Client: The target is the Rho termination factor N-terminal domain-containing protein from Araneus ventricosus.

Target sequence: MTFLAKHRKEELIALADDMGIEISSNDKKIDICKKVKDSPDFEVEFVRGCLEEIVKQREELKAQAEAAELKRTEALRQERKIELEKMRISNAAEVNSVASPEVKIPKIGSV

Starting minibinder: SRARLEARIAATKRTIQILRAASKEARRTERANGSSPRIRATYNELRRTIISLFGRVYRLRAAVAAQ

Predicted starting complex, target first:
């Protein structure tokens, strides 16, 4: 019975949805706990199992979001690294082209 | 073997998720169309089955721990 109070309000709302209990936007956590506890459909094994699954799903979604953020951050870092390397290669090619004095101005001979 | 027991746990948990979704749909139908003996019986049967499957997961986990 008291184990309901240990859960988050959103978890209790999801539990109430599983039990077919209507929750109003004005219900506080304590009101939701009372509605669940007083429900004729209340059974400890069902309530504990549903809450365990609700918490597990939240944990999995949180882990997925964190992993996706890490992948996105690393992809951006790799993209910037590639772009900087392209600029280095382009600058090196330009310097080699400009620094190659294959053509000399023939001041004397062209006369 | 542990691997077989873990596979049975995973399969049982997947079935629980499917039945929870069916239970929610039964409740949505009840809210939309009003309660009926047929809708209540369906919801109650799904709930009883879900409770039984939670018990199965518990027993399977105990078997894994005994390995």
């Amino acid at each position: 019975m008291t184990f309901l109070a240990k859960h988050r309000k959103e978890e209790l709302i999801a539990l109430a949805d599983d039990m077919g209990i209507e929750i109003s936007s004005n219900d506080k956590k304590i009101d939701i706990c009372k509605k669940v506890k007083d429900s004729p459909d209340f059974e400890v094994e069902f309530v504990r199992g549903c809450l365990e699954e609700i918490v597990k799903q939240r944990e999995e979604l949180k882990a997925q979001a964190e992993a996706a953020e890490l992948k996105r951050t690393e992809a951006l870092r790799q993209e910037r690294k590639i772009e900087l390397e392209k600029m280095r290669i382009s600058n090196a090619a330009e310097v080699n082209s400009v620094a190659s004095p294959e053509v000399k101005i023939p001041k004397i001979g062209s006369v | 073997s542990r691997a077989r027991l873990e596979a049975r746990i995973a399969a049982t948990k997947r079935t629980i998720q499917i039945l929870r979704a069916a239970s929610k749909e039964a409740r949505r139908t009840e809210r939309a169309n009003g309660s009926s003996p047929r809708i209540r019986a369906t919801y109650n049967e799904l709930r009883r089955t879900i409770i039984s499957l939670f018990g199965r997961v518990y027993r399977l986990r105990a078997a894994v721990a005994a390995q």

Consultant: The structures are computed, so every effect on binding is a prediction, not a measurement.

Client: What does p.Ser23Lys do in the binder's first helix?

Consultant: The modelled interface deteriorates. Ser23 only grazes target Asp18, and with lysine the binder has no reliable placement. A long side chain may not fit here, even beside an opposite charge. The starting design remains the parent.

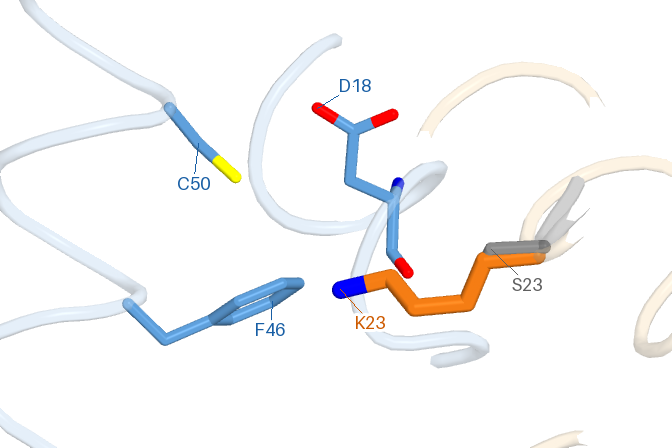
The p.Ser23Lys mutant on the parent's pose, with the old side chain gray, the new orange, and target Asp18, Phe46 and Cys50 blue. Only one of the repeated predictions is pictured each time, with dashes for its possible hydrogen bonds; the text follows the consensus of the predictions, so the two can differ.

Client: And p.Tyr43Ile with p.Ile50Leu, in the second helix?

Consultant: The predicted effect is strongly positive, and this mutant becomes the parent. Tyr43 lies against target Met19 and Asp41, hydrogen-bonding to the Met19 backbone, whereas Ile43 has no lasting contact. Leu50, like isoleucine, rests on target Phe46, and binder Arg27 gains a hydrogen bond to the backbone of target Asp18. Less bulk at 43 or a better shape at 50 could help the binder settle.

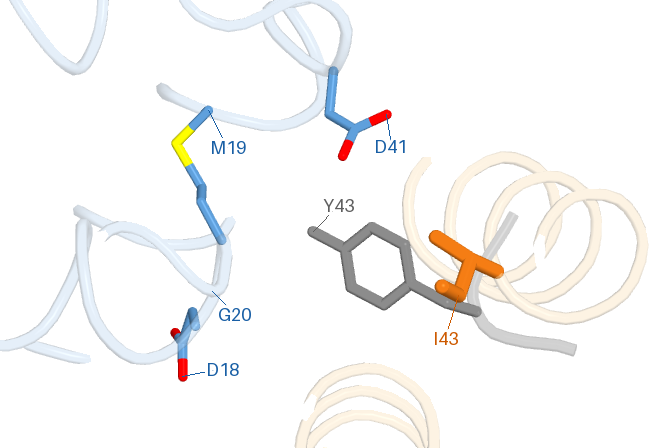
Replacement p.Tyr43Ile near target Asp18, Met19, Gly20 and Asp41.

Client: What about p.Phe54Gln, further along that helix?

Consultant: The modelled interface deteriorates sharply. Phe54 covers target Phe46, Gly49, Cys50 and Glu53, while the mutant finds no dependable pose. A polar amide probably cannot replace a flat ring on this largely nonpolar patch.

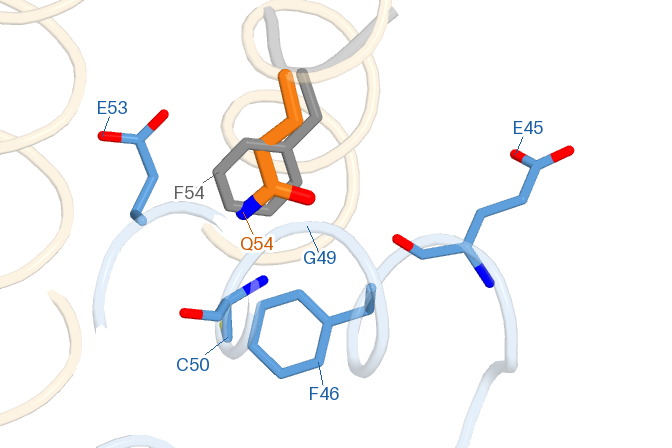
The p.Phe54Gln mutant on the parent's pose, near target Phe46, Gly49 and Cys50.

Client: How does p.Lys24Tyr fare in the first helix?

Consultant: Its predicted effect is strongly negative. Lys24 forms salt bridges with target Asp17 and Asp18, but tyrosine merely brushes Asp17. That acidic pair appears to favor a flexible, positively charged partner.

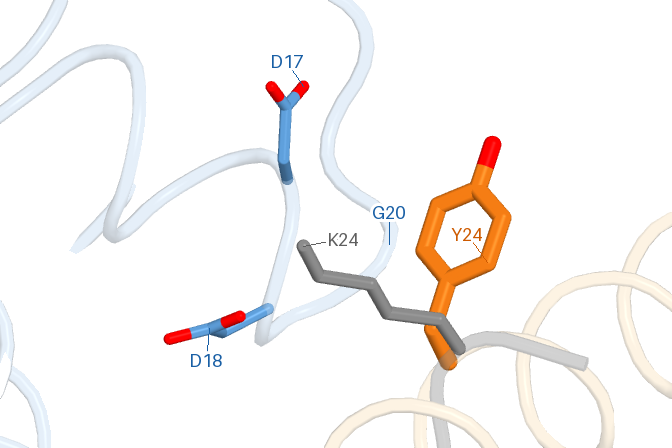
Replacement p.Lys24Tyr beside target Asp17 and Asp18.

Client: And p.Lys13Asn, earlier in that helix?

Consultant: The modelled interface improves, so Asn13 is carried forward. Lysine's salt bridge to target Glu60 gives way to a faint contact with Glu53. Binder Gln17 gains a hydrogen bond to target Gln57, and binder Arg31 gains one to the backbone of target Gly20, although binder Arg61 loses its bridge to target Glu52. The benefit may therefore be indirect.

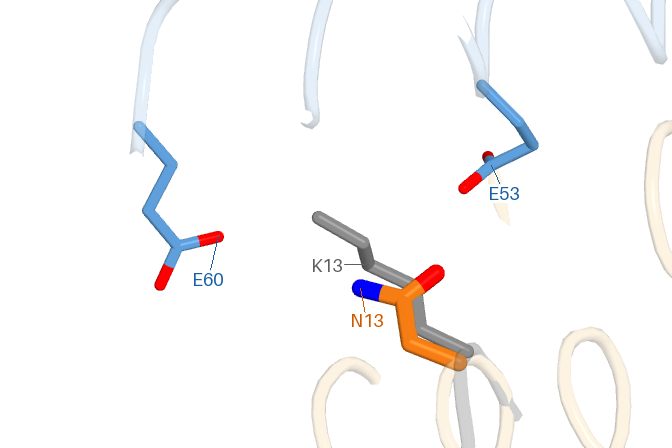
Replacement p.Lys13Asn with target Glu53 and Glu60.

Client: What happens with p.Ile16Arg and p.Ile51Trp, one on each helix?

Consultant: The predicted effect is heavily negative. In the parent, Ile16 leans on target Glu53, and Ile51 on target Glu45 and Phe46. The mutant cannot be placed with confidence. Tryptophan may crowd the interface, but either replacement could be responsible.

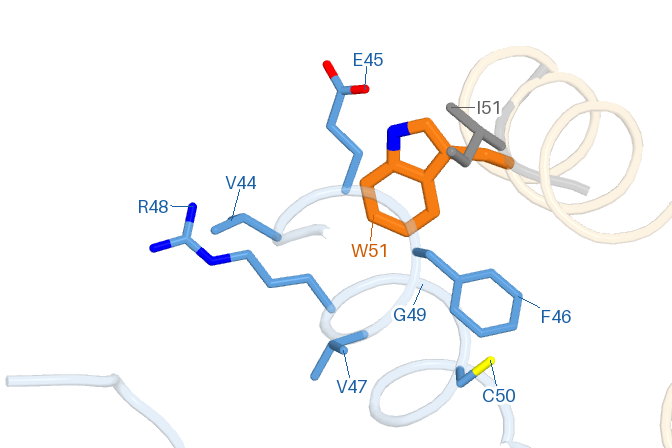
Replacement p.Ile51Trp on the parent's pose, near target Glu45, Phe46 and Gly49.

Client: What does p.Phe54Ile give?

Consultant: A large deterioration of the modelled interface. No convincing pose remains once the ring over target Phe46, Gly49 and Cys50 is gone. Isoleucine is also hydrophobic, so the ring's reach and flatness probably matter, especially where glycine leaves the target's backbone exposed.

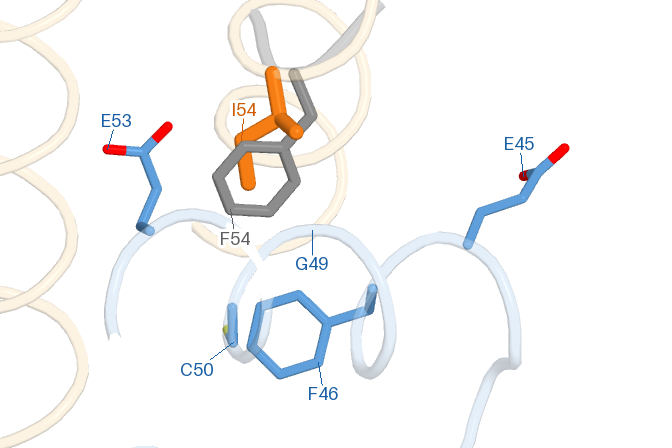
The p.Phe54Ile mutant on the parent's pose, near target Phe46, Gly49 and Cys50.

Client: How about p.Lys24Asn with p.Arg47Val?

Consultant: The modelled interface deteriorates badly. Asn24 offers a hydrogen bond to target Asp18 in place of lysine's salt bridges. On the second helix, Val47 still meets target Phe46 but lacks arginine's bridges to Asp41 and Glu43. Binder Arg27 and Arg31 also lose hydrogen bonds to the target's backbone. Removing positive charge opposite these acidic patches is a likely cause.

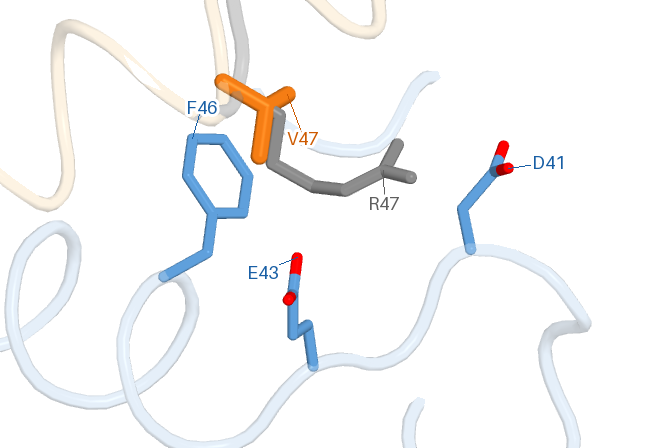
Replacement p.Arg47Val with target Asp41, Glu43 and Phe46.

Client: And p.Gln17Arg together with p.Phe54Ile?

Consultant: The predicted effect is strongly negative. The parent's Gln17 hydrogen-bonds to target Glu53 and Gln57, but the mutant has no trustworthy pose to compare. Ile54 is already damaging alone, so all we learn about Arg17 is that it fails to compensate.

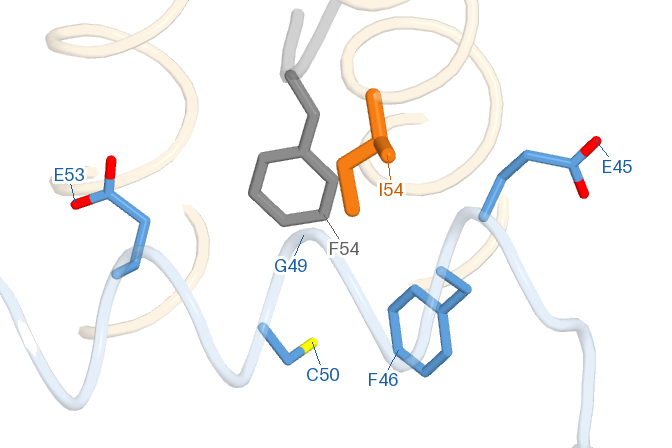
Replacement p.Phe54Ile near target Phe46, Gly49, Cys50 and Glu53.

Client: What of p.Arg47Leu with p.Phe54Thr?

Consultant: Here the modelled interface deteriorates severely. Leucine cannot form arginine's salt bridges to target Asp41 and Glu43, and threonine is much smaller than phenylalanine. Both original residues touch target Phe46, which may help explain why no clear pose emerges.

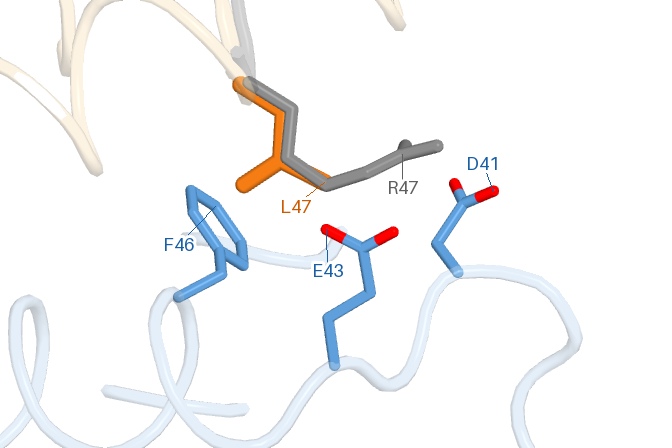
Replacement p.Arg47Leu on the parent's pose, near target Asp41, Glu43 and Phe46.

Client: And p.Arg31Met with p.Phe54Leu?

Consultant: The predicted effect is markedly negative. Met31, on the first helix, loses arginine's salt bridge to target Glu22 and its hydrogen bond to Gly20. Leu54 reaches target Asp18, Phe46 and Cys50 in a shifted pose. Binder Arg27 and Arg47 pick up contacts, while Ile16 and Gln17 lose theirs with target Glu53. The two replacements' shares cannot be separated.

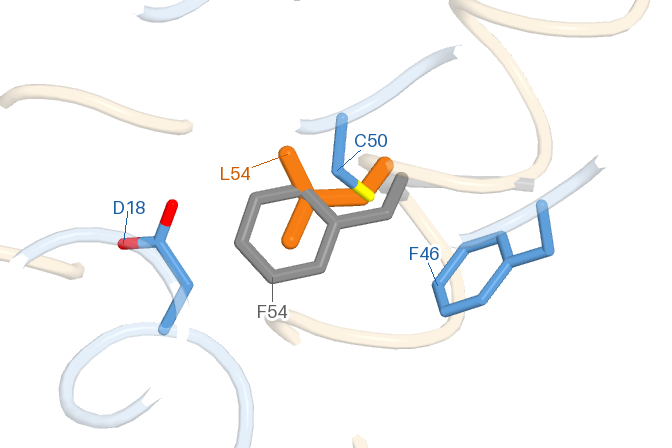
Replacement p.Phe54Leu near target Asp18, Phe46 and Cys50, with the parent laid onto the mutant's pose.

Client: What do p.Arg20Tyr and p.Arg27His do in the first helix?

Consultant: They improve the modelled interface, giving a new parent. Arg20 bridges to target Asp18 and hydrogen-bonds to Gln57; Tyr20 hydrogen-bonds to Asp18 and lies against it, Cys50 and Glu53. His27 keeps arginine's contacts with target Met19 and Gly20, but not those with Asp18 and Asp41. Binder Arg61 regains its bridge to target Glu52 and binder Ile51 reaches target Glu43, while binder Ile16 and Gln17 lose contacts. Tyrosine's broader packing may outweigh the lost charge pairs.

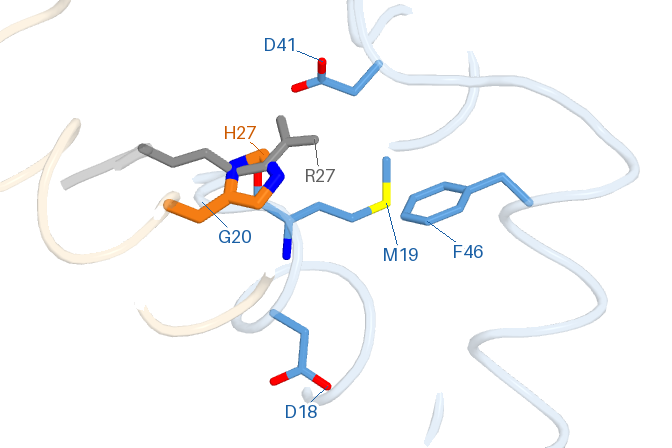
Replacement p.Arg27His near target Asp18, Met19, Gly20 and Asp41.

Client: How does p.Ile16Tyr compare with that parent?

Consultant: The modelled interface deteriorates greatly. Ile16 just skims target Glu53, whereas Tyr16 hydrogen-bonds to target Asp18 and meets Phe46 in a different pose. These new contacts seem to come at the expense of the parent's arrangement.

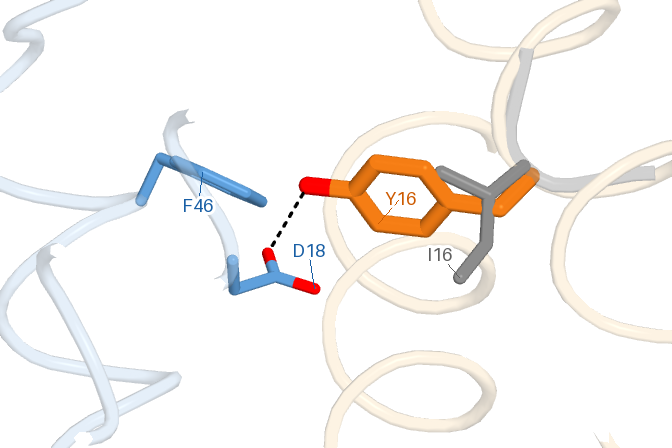
Replacement p.Ile16Tyr near target Asp18 and Phe46, with the parent laid onto the mutant's pose.

Client: And p.Arg40Glu with p.Ile43Tyr, in the second helix?

Consultant: The pair has a large negative predicted effect. Position 40 loses its salt bridge to target Asp41, as does binder Arg47. Ile43 hardly reaches Asp41, and Tyr43 adds only glancing contacts with target Asp18, Met19 and Phe46. Repulsion between Glu40 and Asp41 is plausible, though tyrosine's bulk may contribute.

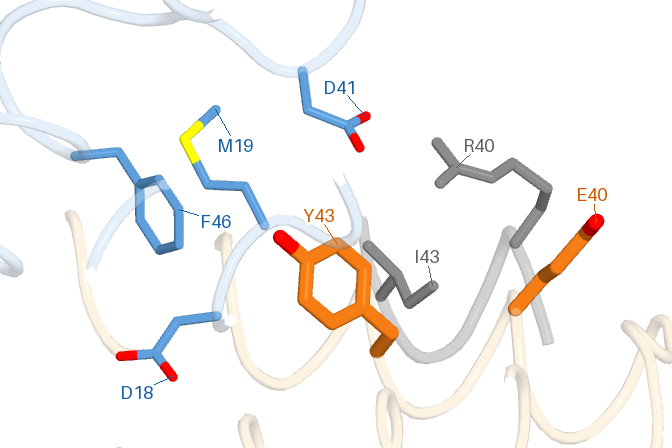
Replacements p.Arg40Glu and p.Ile43Tyr near target Asp18, Met19, Asp41 and Phe46.

Client: What about p.His27Tyr with p.Ile43His?

Consultant: The predicted effect is roughly neutral, and the parent stays. Tyr27 still lies against target Met19, trading histidine's hydrogen bond to that backbone for one to target Asp41. His43, like isoleucine, only brushes Asp41. The exchanges may simply balance.

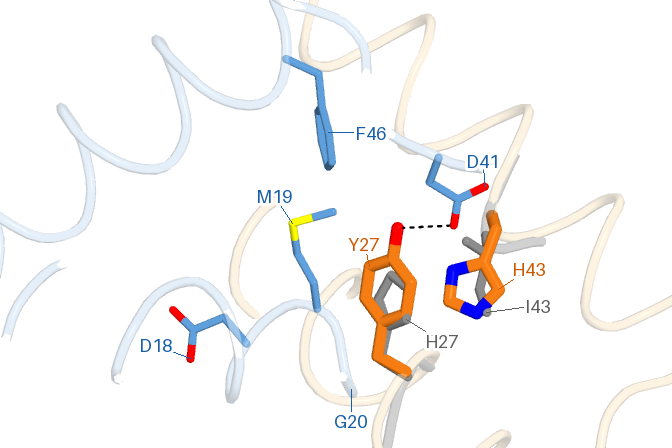
Replacements p.His27Tyr and p.Ile43His near target Met19, Gly20 and Asp41.

Client: And p.His27Tyr paired with p.Phe54Thr?

Consultant: The modelled interface deteriorates steeply. Tyr27 touches target Asp18, Met19 and Asp41 without a hydrogen bond, and Thr54 loses the ring's hold on target Phe46 and Gly49. Binder Tyr20 no longer packs against target Asp18, and binder Arg61 loses its salt bridge. Since Tyr27 is tolerated in the previous mutant, Thr54 is the likelier cause.

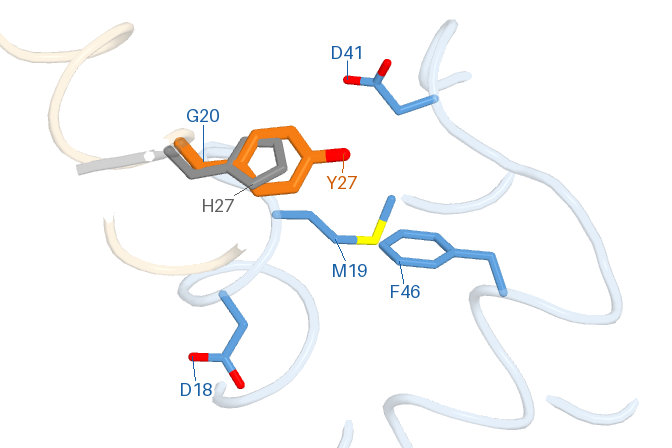
Replacement p.His27Tyr near target Asp18, Met19 and Asp41.

Client: What follows from p.Tyr20Arg with p.His27Asn?

Consultant: A negative predicted effect. Arg20 restores the salt bridge to target Asp18 but gives up tyrosine's packing against Cys50 and Glu53. Asn27 stays against target Met19 and Gly20 without the backbone hydrogen bond. Binder Lys24 regains its bridge to target Asp17, apparently too little to offset those losses.

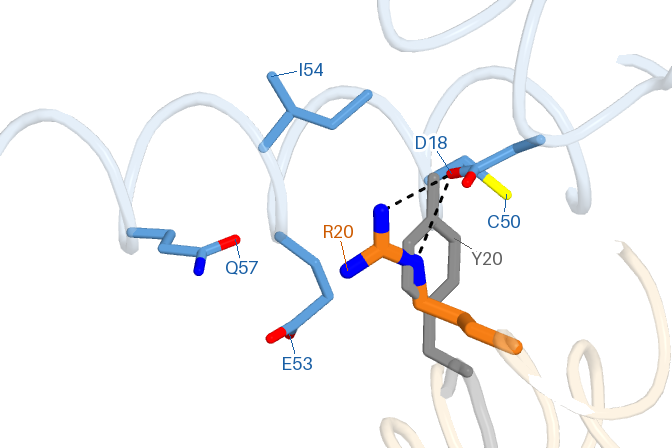
Replacement p.Tyr20Arg near target Asp18, Cys50 and Glu53.

Client: Which design comes out best overall?

Consultant: The one carrying p.Lys13Asn, p.Arg20Tyr, p.Arg27His, p.Tyr43Ile and p.Ile50Leu. Its interface is confidently modelled and greatly improved over the start.

Final sequence: SRARLEARIAATNRTIQILYAASKEAHRTERANGSSPRIRATINELRRTLISLFGRVYRLRAAVAAQ

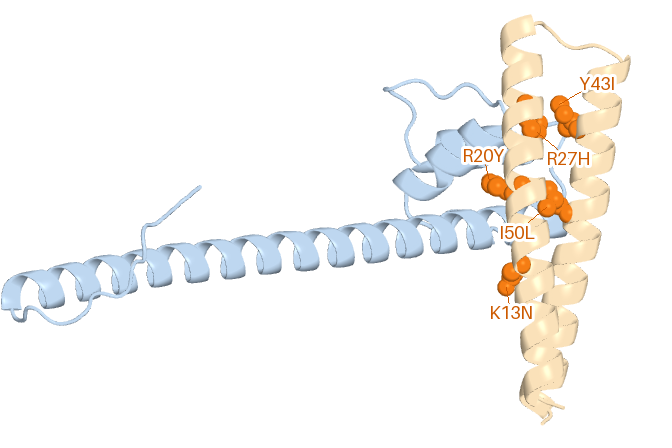
The final complex, with the target pale blue, the binder pale orange and side chains that differ from the start as orange spheres.

Client: So what does this target want from a binder?

Consultant: The predictions favor a hydrophobic center bordered by positive charge. On the binder's second helix, Leu50, Ile51 and Phe54 gather around target Phe46, with the aromatic ring at 54 preferred over every alternative tried. Binder Arg31, Arg40, Arg47 and Arg61 pair with the target's acidic side chains, and binder Lys24 sits against target Asp18. The first helix does best with Tyr20 spanning target Asp18, Cys50 and Glu53, together with a hydrogen-bonding ring at 27 beside target Met19. Asparagine is favored over lysine at 13, and position 43 needs little direct contact.

The models argue against smaller or polar residues at binder position 54, lysine at 23, and tyrosine at 16 or 24. They also discourage removing positive charge at 31, 40 or 47 and adding bulk at 51, though that evidence comes only from paired replacements.